# Shaping a nanobody against an Asp23/Gls24 family protein

The target is an Asp23/Gls24 family envelope stress response protein from Candidatus Nealsonbacteria.

Target sequence: MARIAVCNLSERELKDTEKIDVIARVVIRAILSIPRIELKKEDISFTFPRDFTGKSEEVSVVITEASFFREKVNSQIRQVLCRRVIEALQPVLRREARNISVEIKRPK

Starting nanobody, numbered sequentially: QVQLVESGGGLVRTGGSLRLSCAASGSTSYLKPMKWYRQAPGLQREWIATIYFYPRNKYASSVEGRFTGSRENEETVYLYLNNLEPEDTAVYYCEVRNHLTGESYWGQGTQVTVSS

Backbone model:
């Protein structure tokens, strides 16, 4: 099960359930556009953690999935994945690429 | 540009069931969740369901528990109408809005008629 946390959305964004829906959909589409990735939509889940400190201006996407570290998926493919997620989110979030980060992590 | 096509309407007896579908085509990449509305003769168009990609659908109180939405894929949704009653007789429409432009698109509607 791939787990995706989309962090540091504003309170207004978190309450906008239709925007949240678009965010989830475009991220899933970007991930599934990568040929070497063998996930299905059903294998992907989202959380939208609230940052109570309020210190980050950057939207942070953390993707945790073991299969993204298999032999088929090298570091170049992971870099493409991160870039496609950023590119998909820019128009939805109305933020520049430098204000969106994507990190892919191995599960513990 | 987005085109929406509803289908699945028809004539059914009280207590019966139907499955409606709505298929979007065109520039679908940034569409907000598809919504179902209905309009009975002489009444205003009424929102009845929002079919979210994630995480769960929302329904008007008048149909909650009887109608269930599902998503076939990013462009096609279904609305299962169960335990139909004569007051459910209406033209059923789907609607979608483009998140980036704010434009709304409507289908032509599909007639549902529930007889006694």
């Amino acid at each position: 099960m791939a787990r995706i946390a989309v962090c540091n959305l504003s309170e207004r964004e978190l309450k906008d359930t239709e925007k949240i829906d678009v965010i989830a959909r475009v991220v899933i589409r970007a991930i599934l556009s990568i040929p070497r990735i063998e996930l299905k939509k059903e294998d992907i889940s989202f959380t939208f953690p609230r940052d109570f400190t309020g210190k980050s201006e950057e939207v942070s996407v953390v993707i945790t999935e073991a299969s993204f570290f298999r032999e088929k998926v090298n570091s170049q493919i992971r870099q493409v994945l991160c870039r496609r997620v950023i590119e998909a989110l820019q128009p939805v979030l109305r933020r520049e690429a430098r204000n969106i980060s994507v990190e892919i992590k191995r599960p513990k | 540009q987005v085109q929406l096509v509803e289908s699945g309407g028809g004539l059914v007896r009280t207590g019966g069931s139907l499955r409606l579908s709505c298929a979007a085509s065109g520039s679908t990449s940034y569409l907000k969740p598809m919504k179902w509305y209905r309009q009975a003769p002489g009444l205003q168009r009424e929102w009845i369901a929002t079919i979210y990609f994630y995480p769960r659908n929302k329904y008007a109180s008048s149909v909650e528990g009887r109608f269930t939405g599902s998503r076939e894929n990013e462009e096609t949704v279904y609305l299962y109408l169960n335990n139909l009653e004569p007051e459910d007789t209406a033209v059923y429409y789907c609607e979608v809005r483009n998140h980036l432009t704010g434009e709304s698109y409507w289908g032509q509607g599909t007639q549902v008629t529930v007889s006694s």

All structures and binding effects here are computed predictions, untested by experiment.

## CDR2 and the acidic patch

What happens with Lys32Arg/Tyr52Arg, when both original residues touch target Glu18, and Tyr52 also meets target Asp21 and hydrogen-bonds to Thr17? The mutant ranks far lower than its parent, the starting design. It cannot be placed reliably on the target, so contacts offer no explanation.

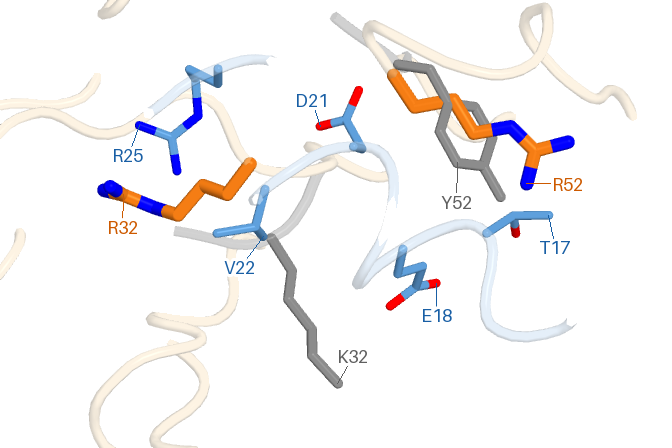
Lys32Arg/Tyr52Arg overlaid on the parent's pose, with old side chains gray, new ones orange, and target residues including Thr17, Glu18 and Asp21 blue. Here and below, any dashes link polar atoms that lie close in one sampled model; the text counts only contacts that most of the models share.

How does Tyr52Phe/Arg56Lys fare, removing that tyrosine's hydroxyl and replacing an arginine with no lasting target contact? It is predicted to be beneficial and becomes the parent. Phe52 loses the hydrogen bond but still rests against target Thr17, Glu18 and Asp21, while Lys56 stays unengaged. The hydroxyl seems dispensable, though neither swap can be credited alone.

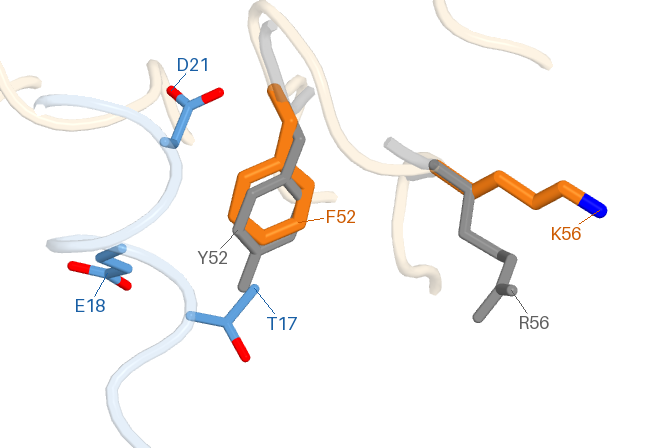
Tyr52Phe/Arg56Lys with target Thr17, Glu18 and Asp21.

## CDR1 and CDR2 along the target helix

Can Tyr30Pro stand in for a ring that lies against target Val26, Pro91 and Val92? The swap is predicted to be very damaging. Of these, proline reaches only Val26, probably leaving much of this hydrophobic patch uncovered.

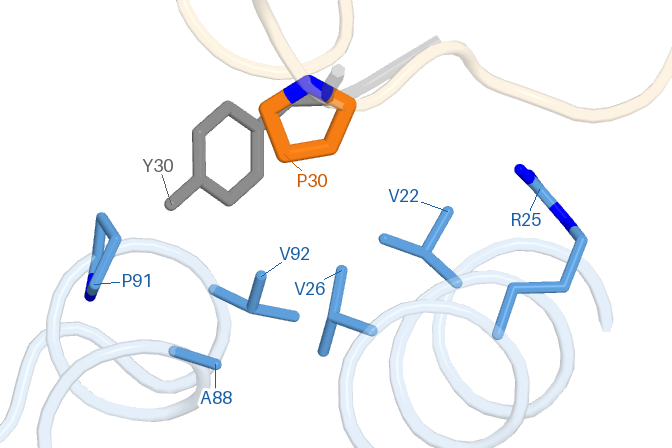
Tyr30Pro with target Val26, Pro91 and Val92.

What about Thr28His/Phe53Gln, where the threonine grazes target Arg25 and the phenylalanine contacts Arg25, Ile28 and Lys41? This mutant ranks far below the parent. His28 only brushes target Arg29, and Gln53 keeps its backbone hydrogen bond to target Asp21 but loses Ile28 and Lys41. Reduced nonpolar contact may contribute.

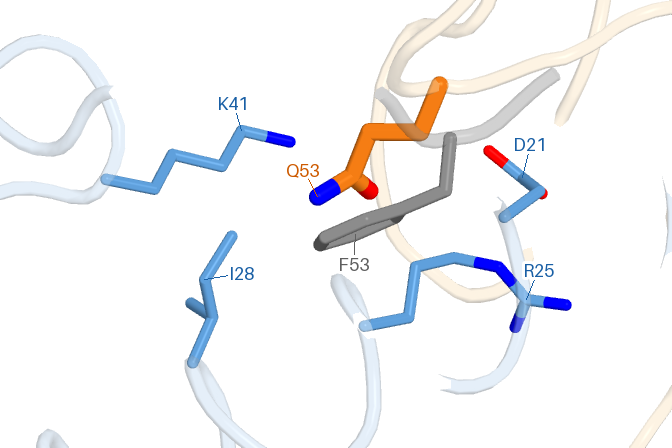
Phe53Gln with target Arg25, Ile28 and Lys41.

Does Ser29Glu matter, given that the serine's backbone hydrogen-bonds to target Arg25 and Arg29? It is predicted to be neutral, and the parent stays. Glutamate adds contact with Arg29 and keeps both bonds, presumably because they need no particular side chain.

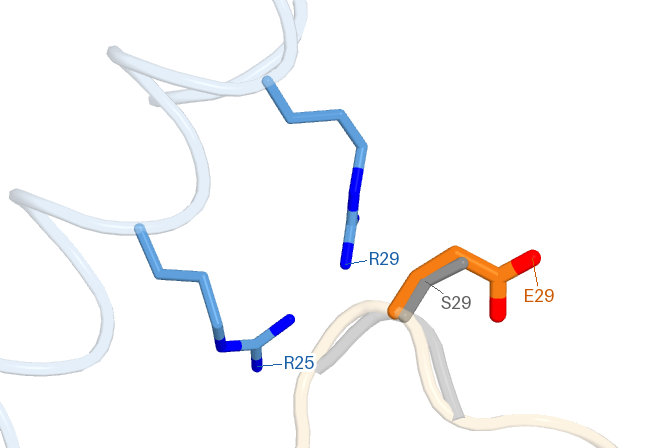
Ser29Glu with target Arg25 and Arg29.

What follows from Lys35Gln/Phe52Gly, which replaces a lysine salt-bridged to target Glu18 and the ring over target Thr17, Glu18 and Asp21? The pair is predicted to be highly deleterious. No dependable pose emerges, perhaps because both charge pairing and ring contact are removed from one patch.

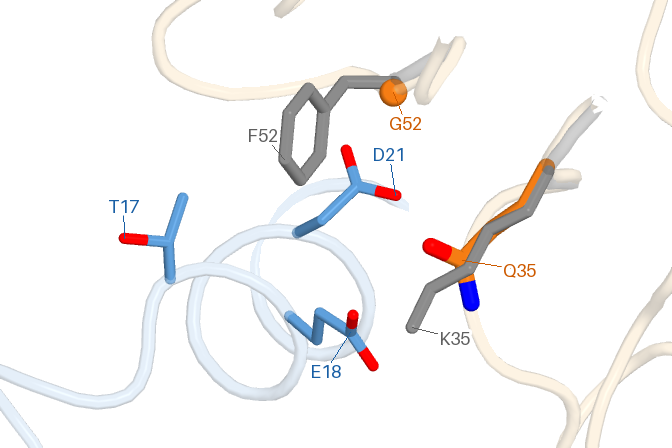
Lys35Gln/Phe52Gly overlaid on the parent's pose, with target Thr17, Glu18 and Asp21.

Where does Leu31Asp/Phe53Tyr land, altering a residue backbone-bonded to target Arg25 and the ring beside target Arg25, Ile28 and Lys41? It ranks lower. Asp31 trades its bond for a salt bridge to target Arg29, and Tyr53 loses target Ile28. The new charge pair apparently does not offset the losses.

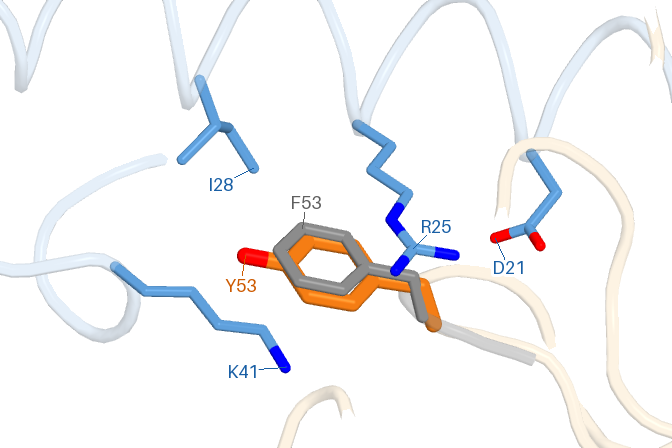
Phe53Tyr with target Arg25, Ile28 and Lys41.

## The CDR2 tip and its surroundings

What does Pro55Val do where proline touches target Thr17 and Asp21? The swap is predicted to be helpful and is carried forward. Valine keeps both contacts and adds a backbone hydrogen bond to Asp21. Unlike proline, it has an amide hydrogen to donate, which likely explains part of the gain.

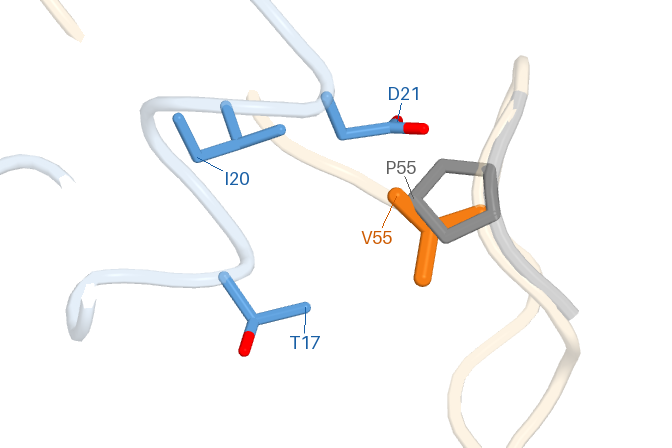
Pro55Val with target Thr17, Ile20 and Asp21.

How about Tyr54Glu/Leu100Val, when the tyrosine contacts target Ala24 and Phe46, bonding to the latter's backbone, and the leucine touches target Pro91? The combination is predicted to be harmful. Glu54 gains a salt bridge to target Lys41 but abandons Phe46, while Val100 keeps Pro91 and bonds through its backbone to target Arg94. Losing the Phe46 strand may outweigh these additions.

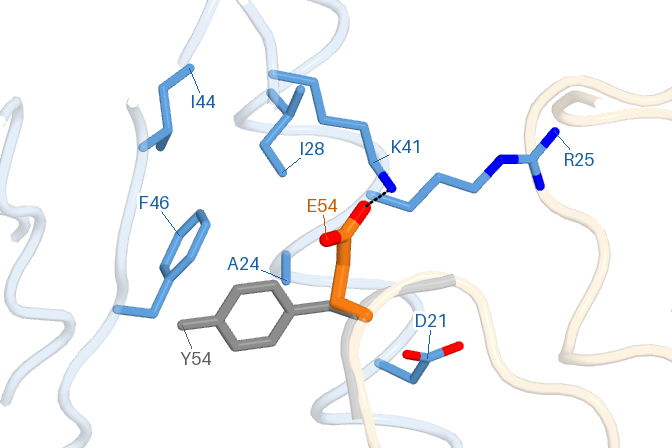
Tyr54Glu with target Ala24, Lys41 and Phe46.

Can Phe52Val serve where the ring covers target Thr17, Glu18 and Asp21? The mutant ranks much lower. Valine merely skims Asp21, suggesting that it is too short to span this surface.

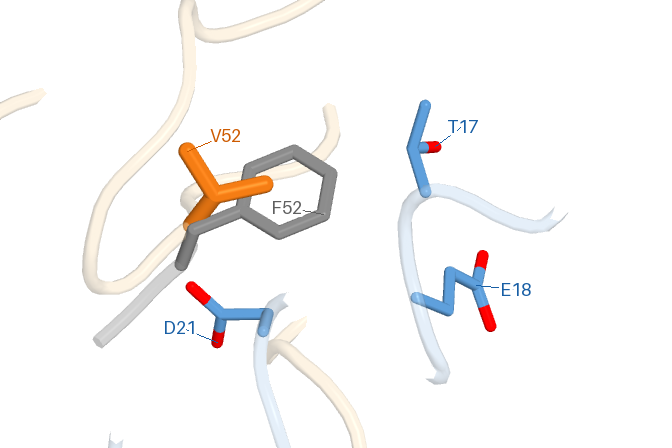
Phe52Val with target Thr17, Glu18 and Asp21.

## The aromatic contacts and their neighbors

What comes of Tyr30Phe, at the ring facing target Val26, Pro91 and Val92? It is predicted to be deleterious. All those contacts persist, so they do not explain the result, but the hydroxyl appears to matter here.

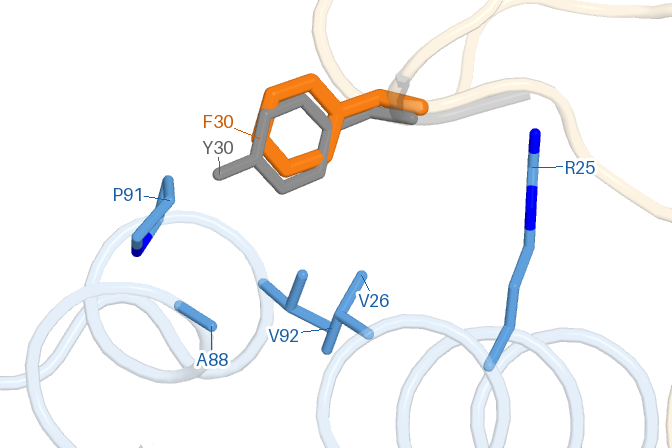
Tyr30Phe with target Val26, Ala88, Pro91 and Val92.

How does Phe52Leu/Leu100Pro compare, changing the ring at target Thr17, Glu18 and Asp21 and the leucine at target Pro91? It falls far below the parent in rank. Leu52 loses Thr17, and Pro100 makes no persistent contact. Either loss could be responsible.

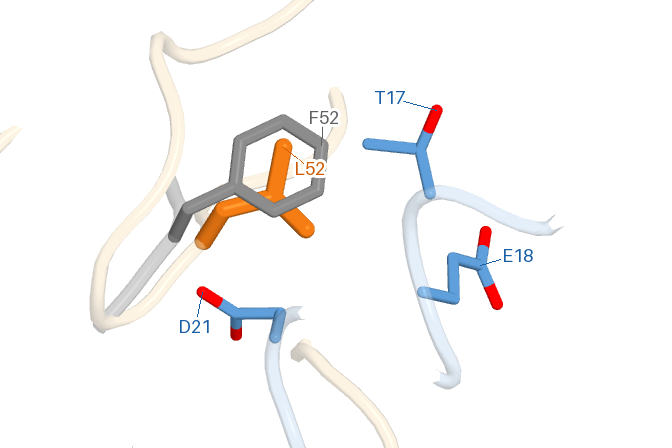
Phe52Leu with target Thr17, Glu18 and Asp21.

What results from Ser29Glu/Val55Gly, with the serine now backbone-bonded to target Arg29 and the valine against target Thr17 and Asp21? The pair is predicted to be damaging. Glu29 bonds to target Arg25 instead, and Gly55 retains only its backbone bond to Asp21. Since Ser29Glu alone was neutral earlier, the missing valine side chain is the likelier cause.

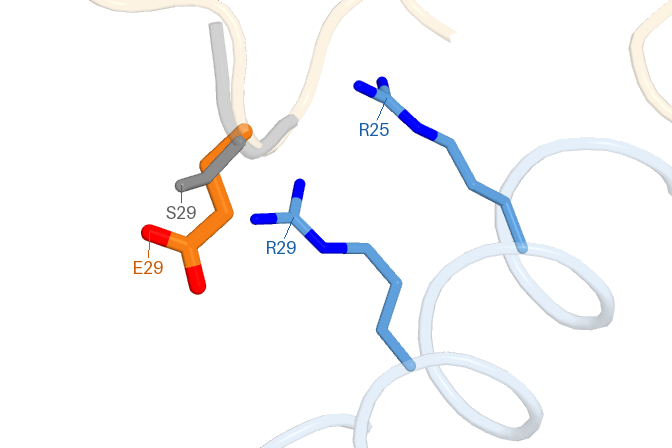
Ser29Glu with target Arg25 and Arg29.

Does Phe53Ile suit the site formed by target Arg25, Ile28 and Lys41? This swap is predicted to be severely harmful. Isoleucine loses Ile28 and Lys41, and binder Tyr54 loses its hydrogen bond to target Phe46. Hydrophobicity alone seems insufficient, and the flat ring may also help position the loop.

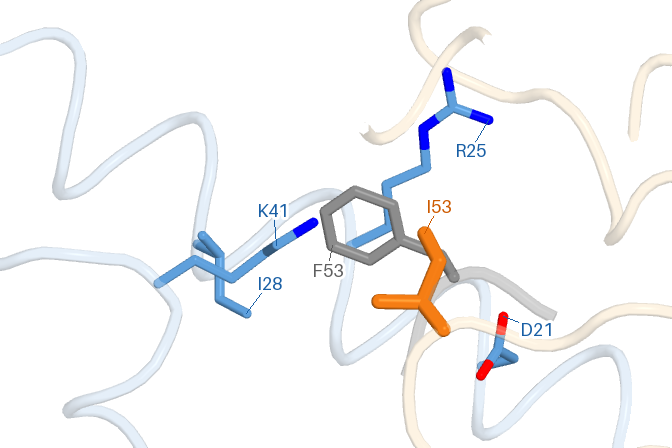
Phe53Ile with target Arg25, Ile28 and Lys41.

And Ser29Glu/Val55Ala, again changing the serine at target Arg29 but leaving a methyl group where valine meets target Thr17 and Asp21? It ranks lower than the parent. Glu29's backbone bonds to target Arg25 and Arg29, but Ala55 keeps only its backbone bond, and binder Tyr54 leaves target Phe46. Alanine is probably too small.

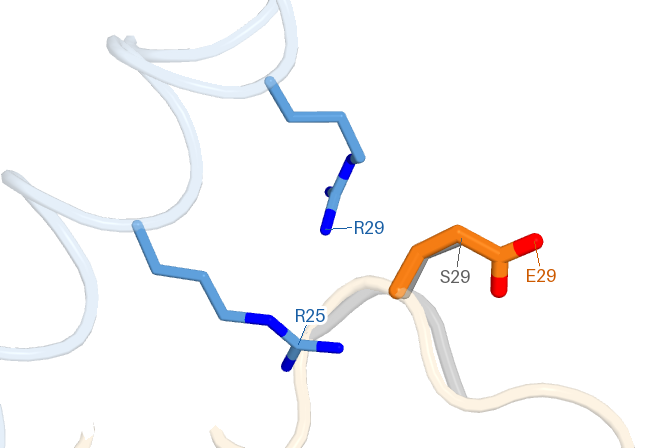
Ser29Glu beside target Arg25 and Arg29.

What of Val55Tyr/Leu100Val, enlarging the residue at target Thr17 and Asp21 while shortening the one at target Pro91? The mutant is predicted to be deleterious. Tyr55 exchanges Thr17 for target Ile20, and Val100 keeps Pro91 while adding a backbone bond to target Arg94. The ring may fit less well, though Leu100Val could share the blame.

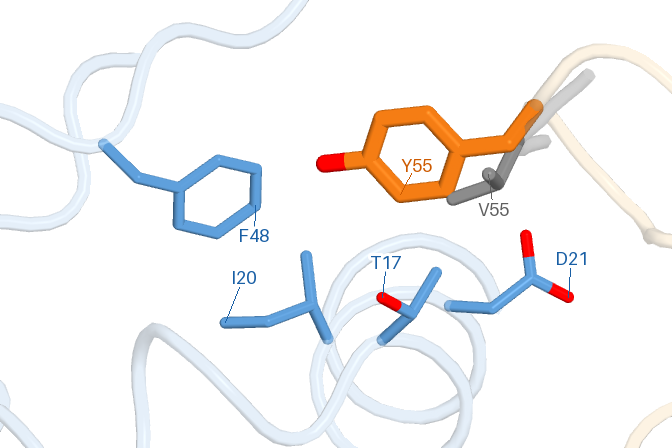
Val55Tyr with target Thr17, Ile20 and Asp21.

## The target strand and the CDR1 edge

How does Tyr30Asn/Tyr54Arg perform, replacing one ring at target Val26, Pro91 and Val92 and another at target Ala24 and Phe46? It is predicted to be strongly damaging. Asn30 leaves its patch and just grazes target Arg25, while Arg54 gives up Phe46 and bonds to the target backbone at Lys41 and Ile44. These polar links probably cannot replace the lost ring contacts.

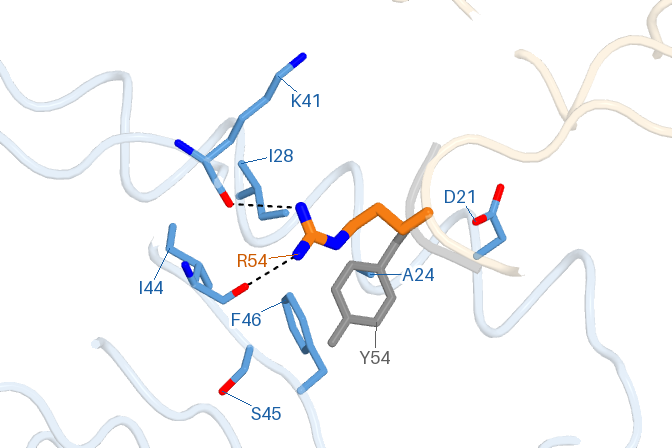
Tyr54Arg with target Ala24, Lys41, Ile44 and Phe46.

What happens with Ser29Glu/Lys32Asn, where the serine's backbone bonds to target Arg29 and the lysine only brushes target Glu18 and Val22? The mutant is predicted to be advantageous and becomes the parent. Asn32 sits against Glu18 and hydrogen-bonds to it, and Glu29's backbone engages target Arg25 and Arg29. Binder Tyr30 and His99 gain hydrogen bonds to target Ala88 and Lys19, respectively, although His99 releases target Val92 and binder Phe52 leaves Glu18. The earlier neutrality of Ser29Glu points toward the compact asparagine amide, but that swap is never tested alone.

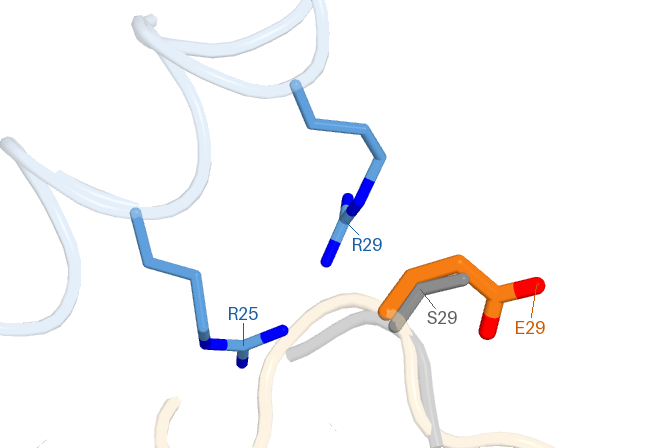
Ser29Glu with target Arg25 and Arg29.

Where does Phe52Leu/Tyr54Lys land, replacing one ring at target Thr17 and Asp21 and another at target Ala24, Ser45 and Phe46? It ranks far lower. Leu52 keeps its partners, but Lys54 trades the ring's contacts for bonds to the target backbone at Lys41 and Ile44, and binder Val55 loses its bond to Asp21. Losing the tyrosine plausibly contributes, though the swaps cannot be separated.

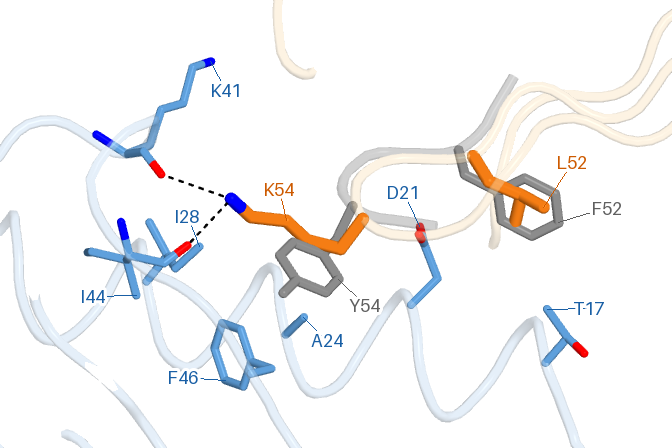
Phe52Leu/Tyr54Lys with target Thr17, Asp21, Lys41, Ile44 and Phe46.

## The whole interface

The best design carries Ser29Glu/Lys32Asn/Tyr52Phe/Pro55Val/Arg56Lys. It ranks far higher than the start, and its interface is modeled with confidence.

Final nanobody: QVQLVESGGGLVRTGGSLRLSCAASGSTEYLNPMKWYRQAPGLQREWIATIFFYVKNKYASSVEGRFTGSRENEETVYLYLNNLEPEDTAVYYCEVRNHLTGESYWGQGTQVTVSS

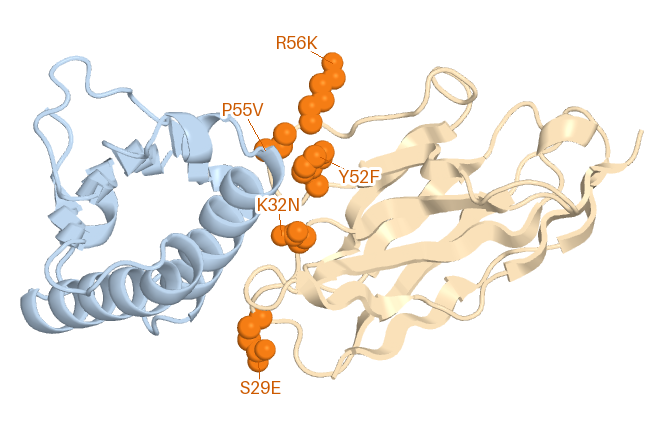
The final complex, with the target pale blue, the binder pale orange and side chains that differ from the start as orange spheres.

The predictions favor a CDR2 that presents its backbone to target Asp21 and surrounds it with well-fitted side chains. That means phenylalanine at binder positions 52 and 53, tyrosine at 54 to reach the target's Phe46 strand, and valine at 55 for both nonpolar contact and a backbone donor.

In CDR1, they favor tyrosine at 30, hydroxyl included, over the hydrophobic patch, and asparagine at 32 together with glutamate at 29. The best model also retains salt bridges from binder Lys35 to target Glu18 and from binder Glu74 to target Arg25 and Arg29, with binder Leu100 against target Pro91.

The predictions argue against replacing the interface rings with small, aliphatic or charged residues, and against giving up close contact merely to add a salt bridge.